# Side-chain substitutions in a minibinder for a Xanthomonadaceae STAS/SEC14 protein

The target was a STAS/SEC14 domain-containing protein from Xanthomonadaceae, and the sequence used may represent one domain of it. Its site comprised two helical stretches and nearby loops, rich in aromatic and aliphatic residues.

Target sequence: MYEPLPSADHIGAYRFTGTLDRADYDACIADVEARLQRHGRIGIYCELDGFTGLTLPALGRDLEYAWRNFGQYHRFARVAVVTTPGFVAGMTQFASHFLPNTEVKVFAPDARVMAQNWVTDFDPEQDSADAD

Starting binder, 94 residues: SERLALIAFIAARFAFFVEEDARLEAEDITLVARKRYESDNTQVVEFEFRDEDGELLESFEFRARLDADGNFYGELDGDEDAIFDLLRRFLRSQ

Here is the predicted structure of the unmutated complex.
Amino acid sequence: MYEPLPSADHIGAYRFTGTLDRADYDACIADVEARLQRHGRIGIYCELDGFTGLTLPALGRDLEYAWRNFGQYHRFARVAVVTTPGFVAGMTQFASHFLPNTEVKVFAPDARVMAQNWVTDFDPEQDSADAD
Amino acid sequence: SERLALIAFIAARFAFFVEEDARLEAEDITLVARKRYESDNTQVVEFEFRDEDGELLESFEFRARLDADGNFYGELDGDEDAIFDLLRRFLRSQ
Repeated sequence: MYEPLPSADHIGAYRFTGTLDRADYDACIADVEARLQRHGRIGIYCELDGFTGLTLPALGRDLEYAWRNFGQYHRFARVAVVTTPGFVAGMTQFASHFLPNTEVKVFAPDARVMAQNWVTDFDPEQDSADAD
Repeated sequence: SERLALIAFIAARFAFFVEEDARLEAEDITLVARKRYESDNTQVVEFEFRDEDGELLESFEFRARLDADGNFYGELDGDEDAIFDLLRRFLRSQ
């Protein structure tokens, strides 16, 4: 299940619970893309609360997005992932090695406020072309 | 290499987003993934590309391990160039 959360305009904030279907994935990406239309760089705040993954149709959309946009992630200044310690947290840190211009941090569930403050704390109007 | 990085990025998404087996069909190529656990902290995703007749074109695996300090290690075992070309073909034909 996908749930948008209240956030600053340059931050996409989301809670993912259970399995996301194609409609959930598409809705989340539409919100991300709308914020990218309004800002040079954005942040992403994700809460993984009982998250179990994507349906196969959603995964197909995700792989297409990832392939098409690989190397284009410099417009994501910061990504905060709120999750319990374990494999998911480790995978998030691993993925950050493929995102050299993006700061990625994992936060425990009791550090949500810290995560929200951290992910918001950058200048969204910096031109992403200057970052290259 | 950038090819290795992209392949690992794609493969890791299966370890992260898929709990069980996956079969993704494109126009003329199918990607099959089977996840297994070797231990509480080690997952292996076995991948196969198959043609429209079901014949194996290529296989590879991605091993994902979390150590005691919380560090993640990912290892790709397969022919990097063959995998990259088949991924490109698969994703173009969706």

The binder presented its first helix, supported by its second helix and several strands. Each mutant was made from the baseline, the best design up to that point, and compared with it. All structures and effects on binding were computed rather than measured.

## F16I, E19N and R88I

The mutant combining F16I, E19N and R88I ranked worse. Binder I16, in the first helix, kept target V88 and M91 but no longer reached F51. Loop residue N19 gained a hydrogen bond to the backbone of target T52, while I88, in the second helix, preserved the arginine's packing on target W67. The new bond was evidently insufficient, but no single substitution could be blamed.

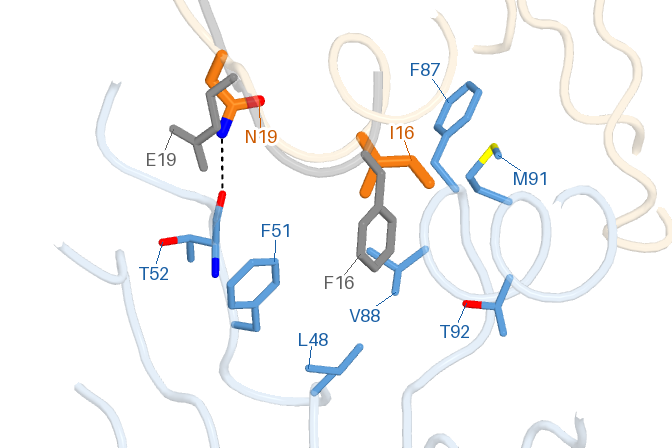
F16I and E19N near target F51, T52, V88 and M91, with old side chains in gray, new ones in orange and target residues in blue. Here and below, any dashes link polar atoms that lie close in one sampled model; the description keeps to bonds found in a majority of the models.

## R13Y and F62M

R13Y with F62M gave a large predicted loss. Binder R13, in the first helix, had formed a salt bridge with target D62, and F62, in the fourth strand, had rested against target F94. The mutant could not be placed reliably on the target. Tyrosine lacks arginine's charge, making the salt bridge a plausible casualty.

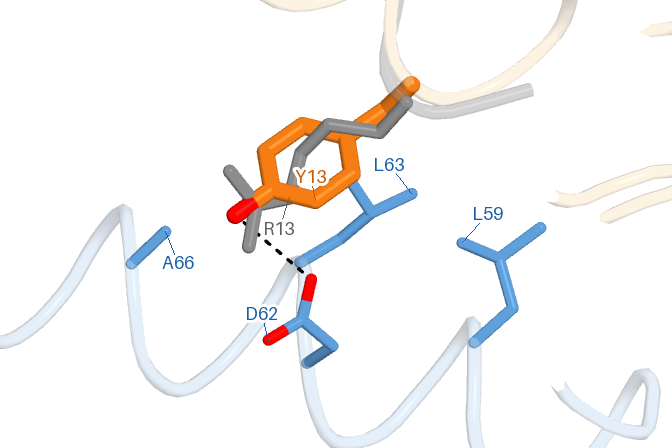
R13Y with target L59, D62, L63 and A66.

## F9Q

F9Q was predicted to destabilize the complex. In the first helix, the binder's phenylalanine had nestled among target A66, F70, Y73 and F98, whereas glutamine only grazed Y73, F98 and L99. A polar amide was probably a poor filler for this aromatic pocket.

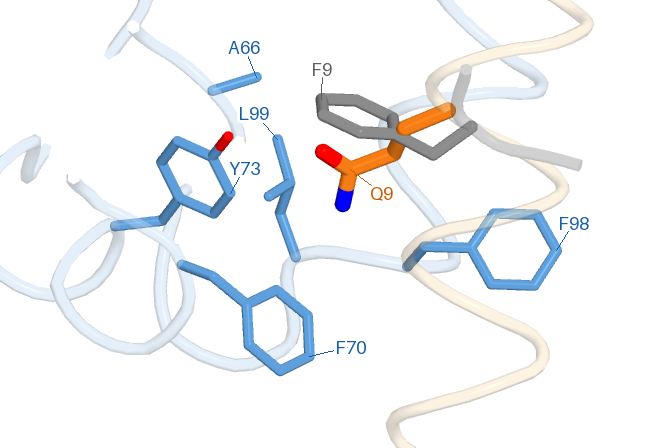
F9Q with target A66, F70, Y73, F98 and L99.

## F14W, F16Y and L24Q

Together, F14W, F16Y and L24Q ranked far worse. Binder W14 retained target L59 and L63, and Y16 exchanged target F51 for a hydrogen bond to T92. In the first strand, Q24 largely gave up the leucine's packing on target L56 and L59. Leaving those leucines less covered may have been costly, although the three effects were inseparable.

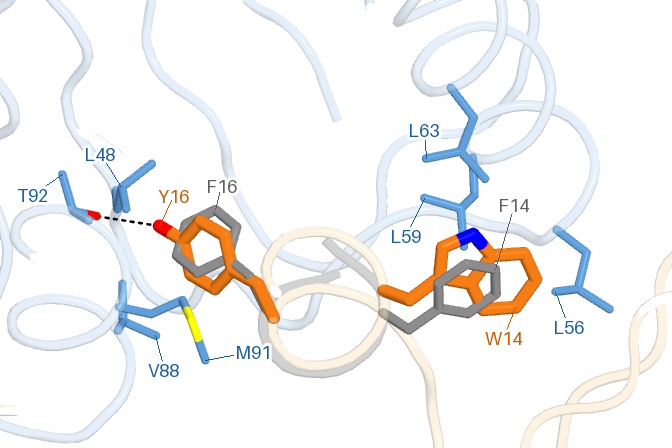
F14W and F16Y with target L59, L63, V88, M91 and T92.

## L87F

L87F left the ranking about the same, and the baseline stood. Both side chains at this position in the binder's second helix lay against target W67, so an aromatic ring apparently offered no advantage over leucine.

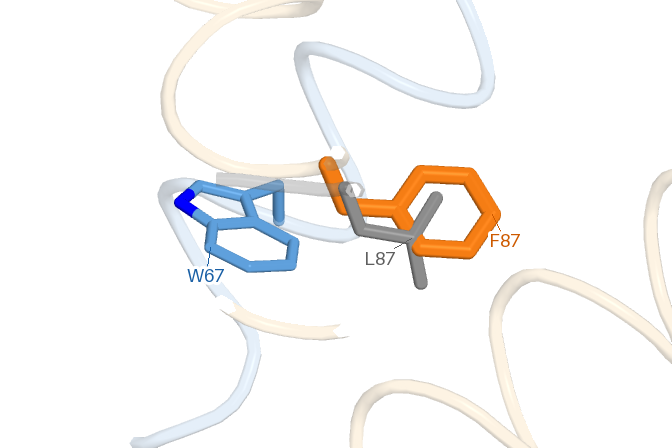
L87F beside target W67.

## F62E

A predicted loss followed F62E. The binder's ring had packed against target F94, which the glutamate scarcely reached. Placing a carboxylate beside this hydrophobic surface probably cost hydration without providing a partner for the charge.

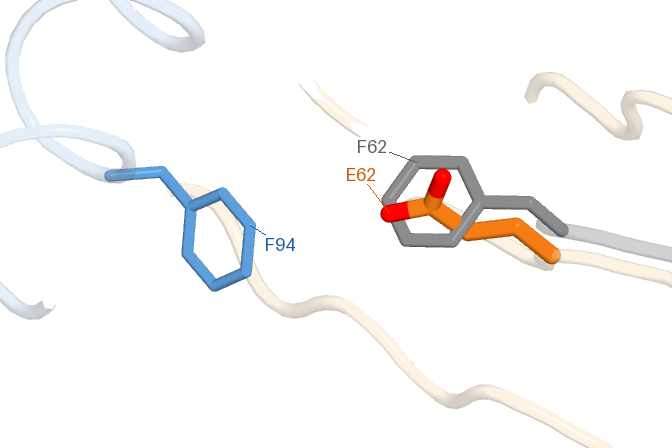
F62E beside target F94.

## F16L and F17I

The F16L and F17I mutant ranked worse. Binder L16 held target V88 and M91 but released F51. Binder F17 had packed on target F51, L54 and L59, with a backbone hydrogen bond to L54; I17 touched G53, L54 and L59 but lacked both that bond and F51. Isoleucine may have seated the end of the first helix less well against the target loop.

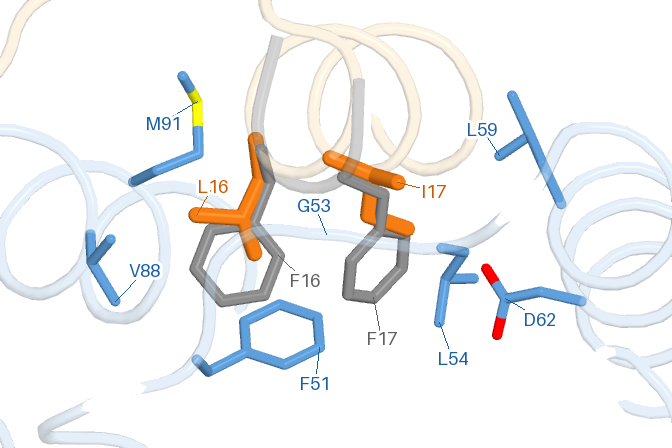
F16L and F17I with target F51, G53, L54, L59, V88 and M91.

## A5W and R13L

A5W with R13L was predicted to destabilize the complex severely. Binder A5, early in the first helix, had touched target F98, but the mutant yielded no trustworthy arrangement to inspect. Leucine could not supply the salt bridge to target D62, again implicating binder R13, though the bulky tryptophan may also have interfered.

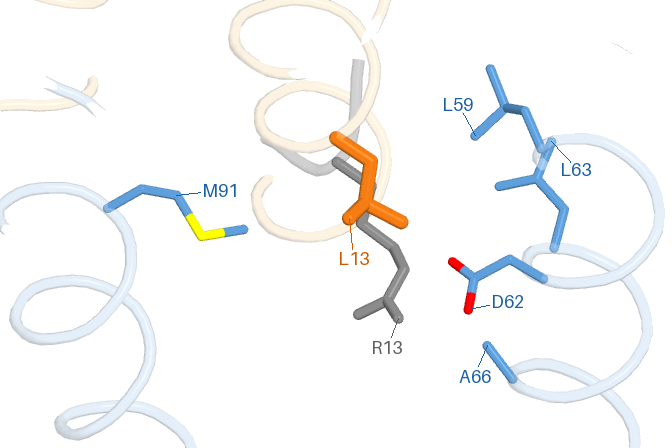
R13L with target L59, D62, L63, A66 and M91.

## L6I, F17I and F62K

Combining L6I, F17I and F62K produced a predicted loss. Binder I6, in the first helix, kept target F70 but lost W67. Binder I17 retained only target L59, and K62 left target F94, merely brushing M91. Packing thinned at every substituted position, so any of them could have contributed.

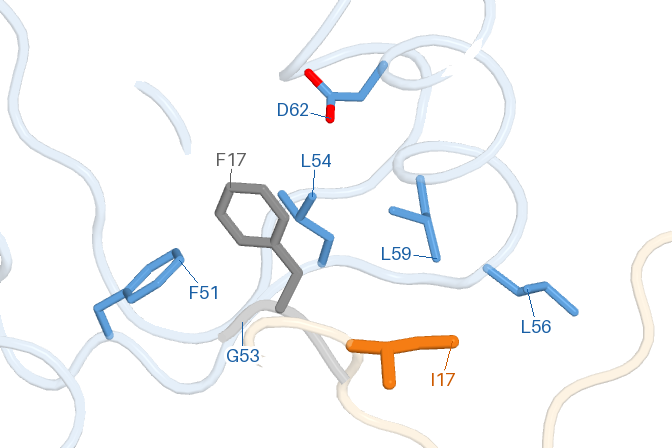
F17I with target F51, L54 and L59.

## A64G and L91F

A64G with L91F ranked better, and both entered the baseline. In the binder's second helix, F91 kept the leucine's contacts with target L63 and W67, adding packing on E64 and a backbone hydrogen bond to R68. In the fourth strand, G64 nearly lost touch with target F87. Broader coverage by the new ring seemed the likelier cause, though neither substitution was tried alone.

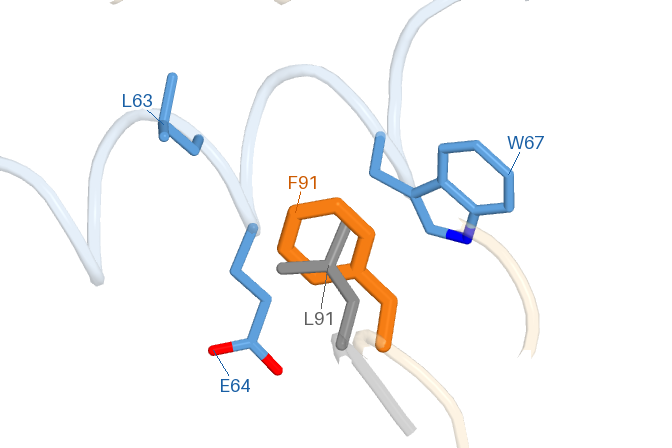
L91F with target L63, E64 and W67.

## A8Q, I10T and F91A

The predicted loss from A8Q, I10T and F91A was large. In the binder's first helix, Q8 still touched target F98, but T10 traded packing on target L63, A66 and W67 for a hydrogen bond to W67. Binder A91 kept only target W67. Shrinking two side chains over the same patch probably removed more burial than a polar contact could repay.

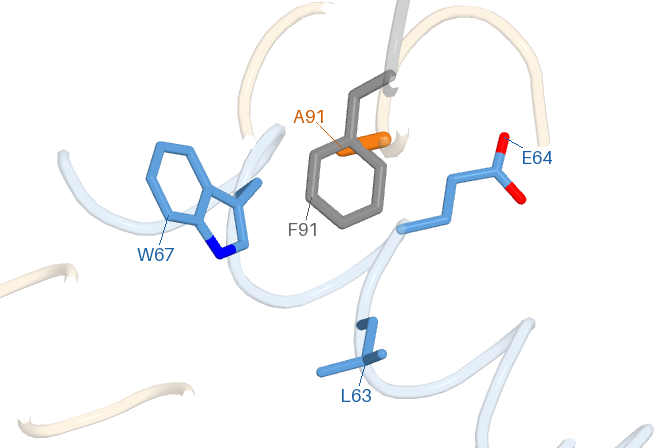
F91A with target L63, E64 and W67.

## F16P and V18W

F16P with V18W made no appreciable predicted difference and was not kept. Binder P16 held target F51, lost V88 and M91, and took over the backbone bond to target L54 from binder F17. Loop residue 18, now tryptophan, shifted from target L59 to T19, G53 and L54. Gains and losses in this rearrangement may have cancelled.

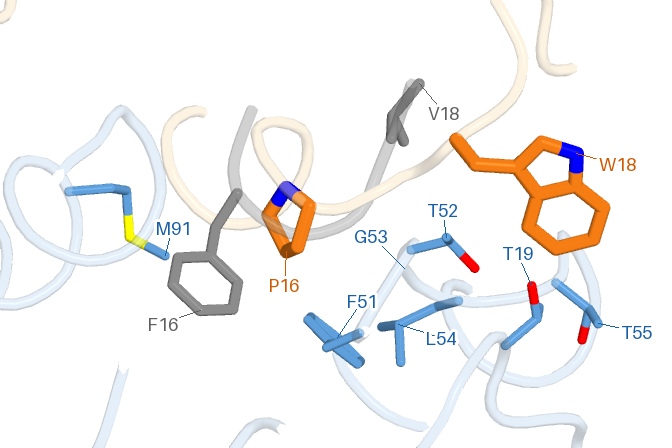
F16P and V18W with target T19, F51, G53, L54 and M91.

## F16M

F16M was predicted to stabilize the complex and became the baseline. Binder M16 kept target V88 and M91 while releasing F51; binder A15 now reached target M91, and A5 regained target F98. Methionine's flexible, unbranched chain may have let the helix settle more closely. Isoleucine, leucine and tyrosine had also released F51, so that lost contact alone could not explain why their mutants fared worse.

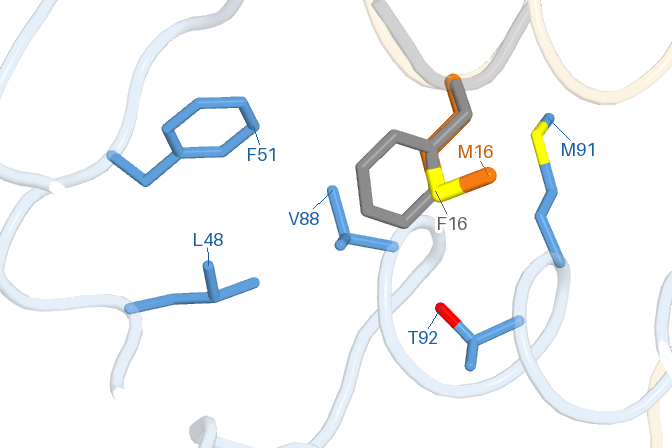
F16M with target F51, V88 and M91.

## A5E

The A5E mutant ranked about level with the baseline, which was retained. Glutamate kept the binder alanine's contact with target F98 but lost F70. Near the start of the helix, its charge could probably remain in solvent.

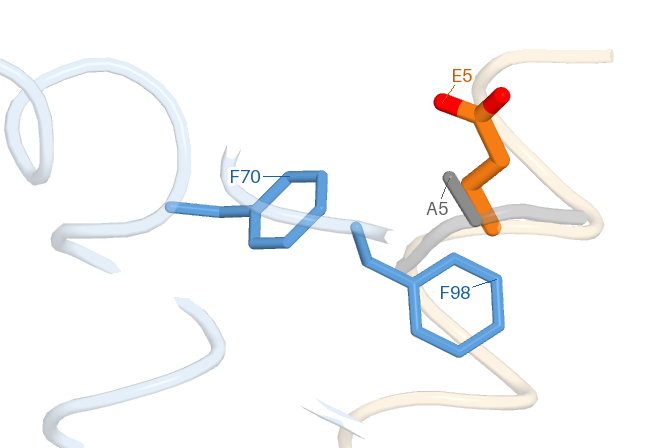
A5E with target F70 and F98.

## L6F

L6F ranked far worse. The ring kept the leucine's contacts with target W67 and F70 and added A66, yet binder I10 and L87 both lost target W67. The rigid side chain may have crowded its neighbours off the tryptophan, although the contacts did not fully explain so large an effect.

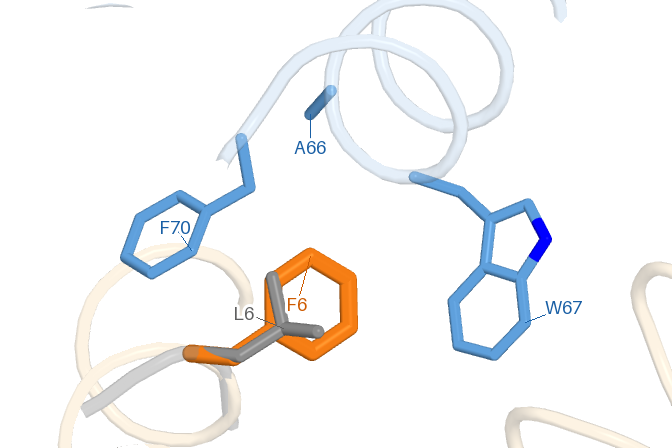
L6F with target A66, W67 and F70.

## L6R, A12M and D69N

L6R, A12M and D69N brought a predicted gain, and all were kept. Binder R6 packed on target W67 and F70 and added a hydrogen bond to the W67 backbone, perhaps because its flexible chain could adapt where a ring could not. In the first helix, M12 extended the alanine's contact with target F94 to M91, A95 and F98, while binder F62 lost target F94. Binder loop position 69 made no lasting contact before or after. Credit could not be divided, but R6 and M12 were the plausible sources.

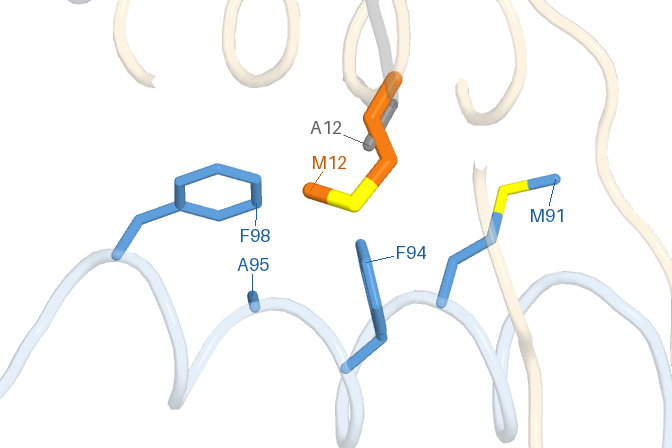
A12M with target M91, F94, A95 and F98.

## The resulting design

The best design carried L6R, A12M, F16M, A64G, D69N and L91F. It ranked far better than the start, and its interface was predicted with confidence.

Final binder: SERLARIAFIAMRFAMFVEEDARLEAEDITLVARKRYESDNTQVVEFEFRDEDGELLESFEFRGRLDANGNFYGELDGDEDAIFDLLRRFFRSQ

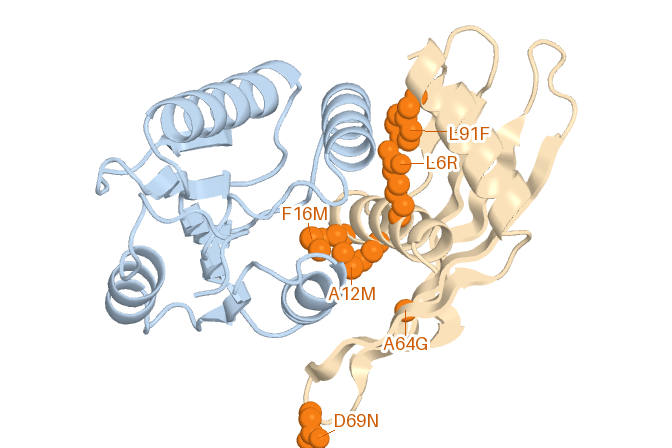
The whole final complex, with the target in pale blue, the binder in pale orange and side chains differing from the start as orange spheres.

## What the predictions favored

The binder's first helix carried most of the interface. The predictions favored aromatic F9 against target F70, Y73 and F98, and flexible binder M16 against target V88 and M91. Less directly, mutants with several substitutions supported methionine at binder position 12 beside target F94, arginine at 13 opposite target D62, and phenylalanine at 17 on target F51 and L54.

Around target L63 and W67, the favored design offered hydrophobic I10 and F91, with long, flexible R6. Binder L24 covered target L56 and L59, while L66 and the untested F72 lay against target F87.

The predictions argued against glutamine at binder position 9, charge at 62 and a bulky ring at 6. Hydrogen bonds gained while packing was lost did not rescue a mutant, and extra contacts helped only when the surrounding interface appeared able to accommodate them.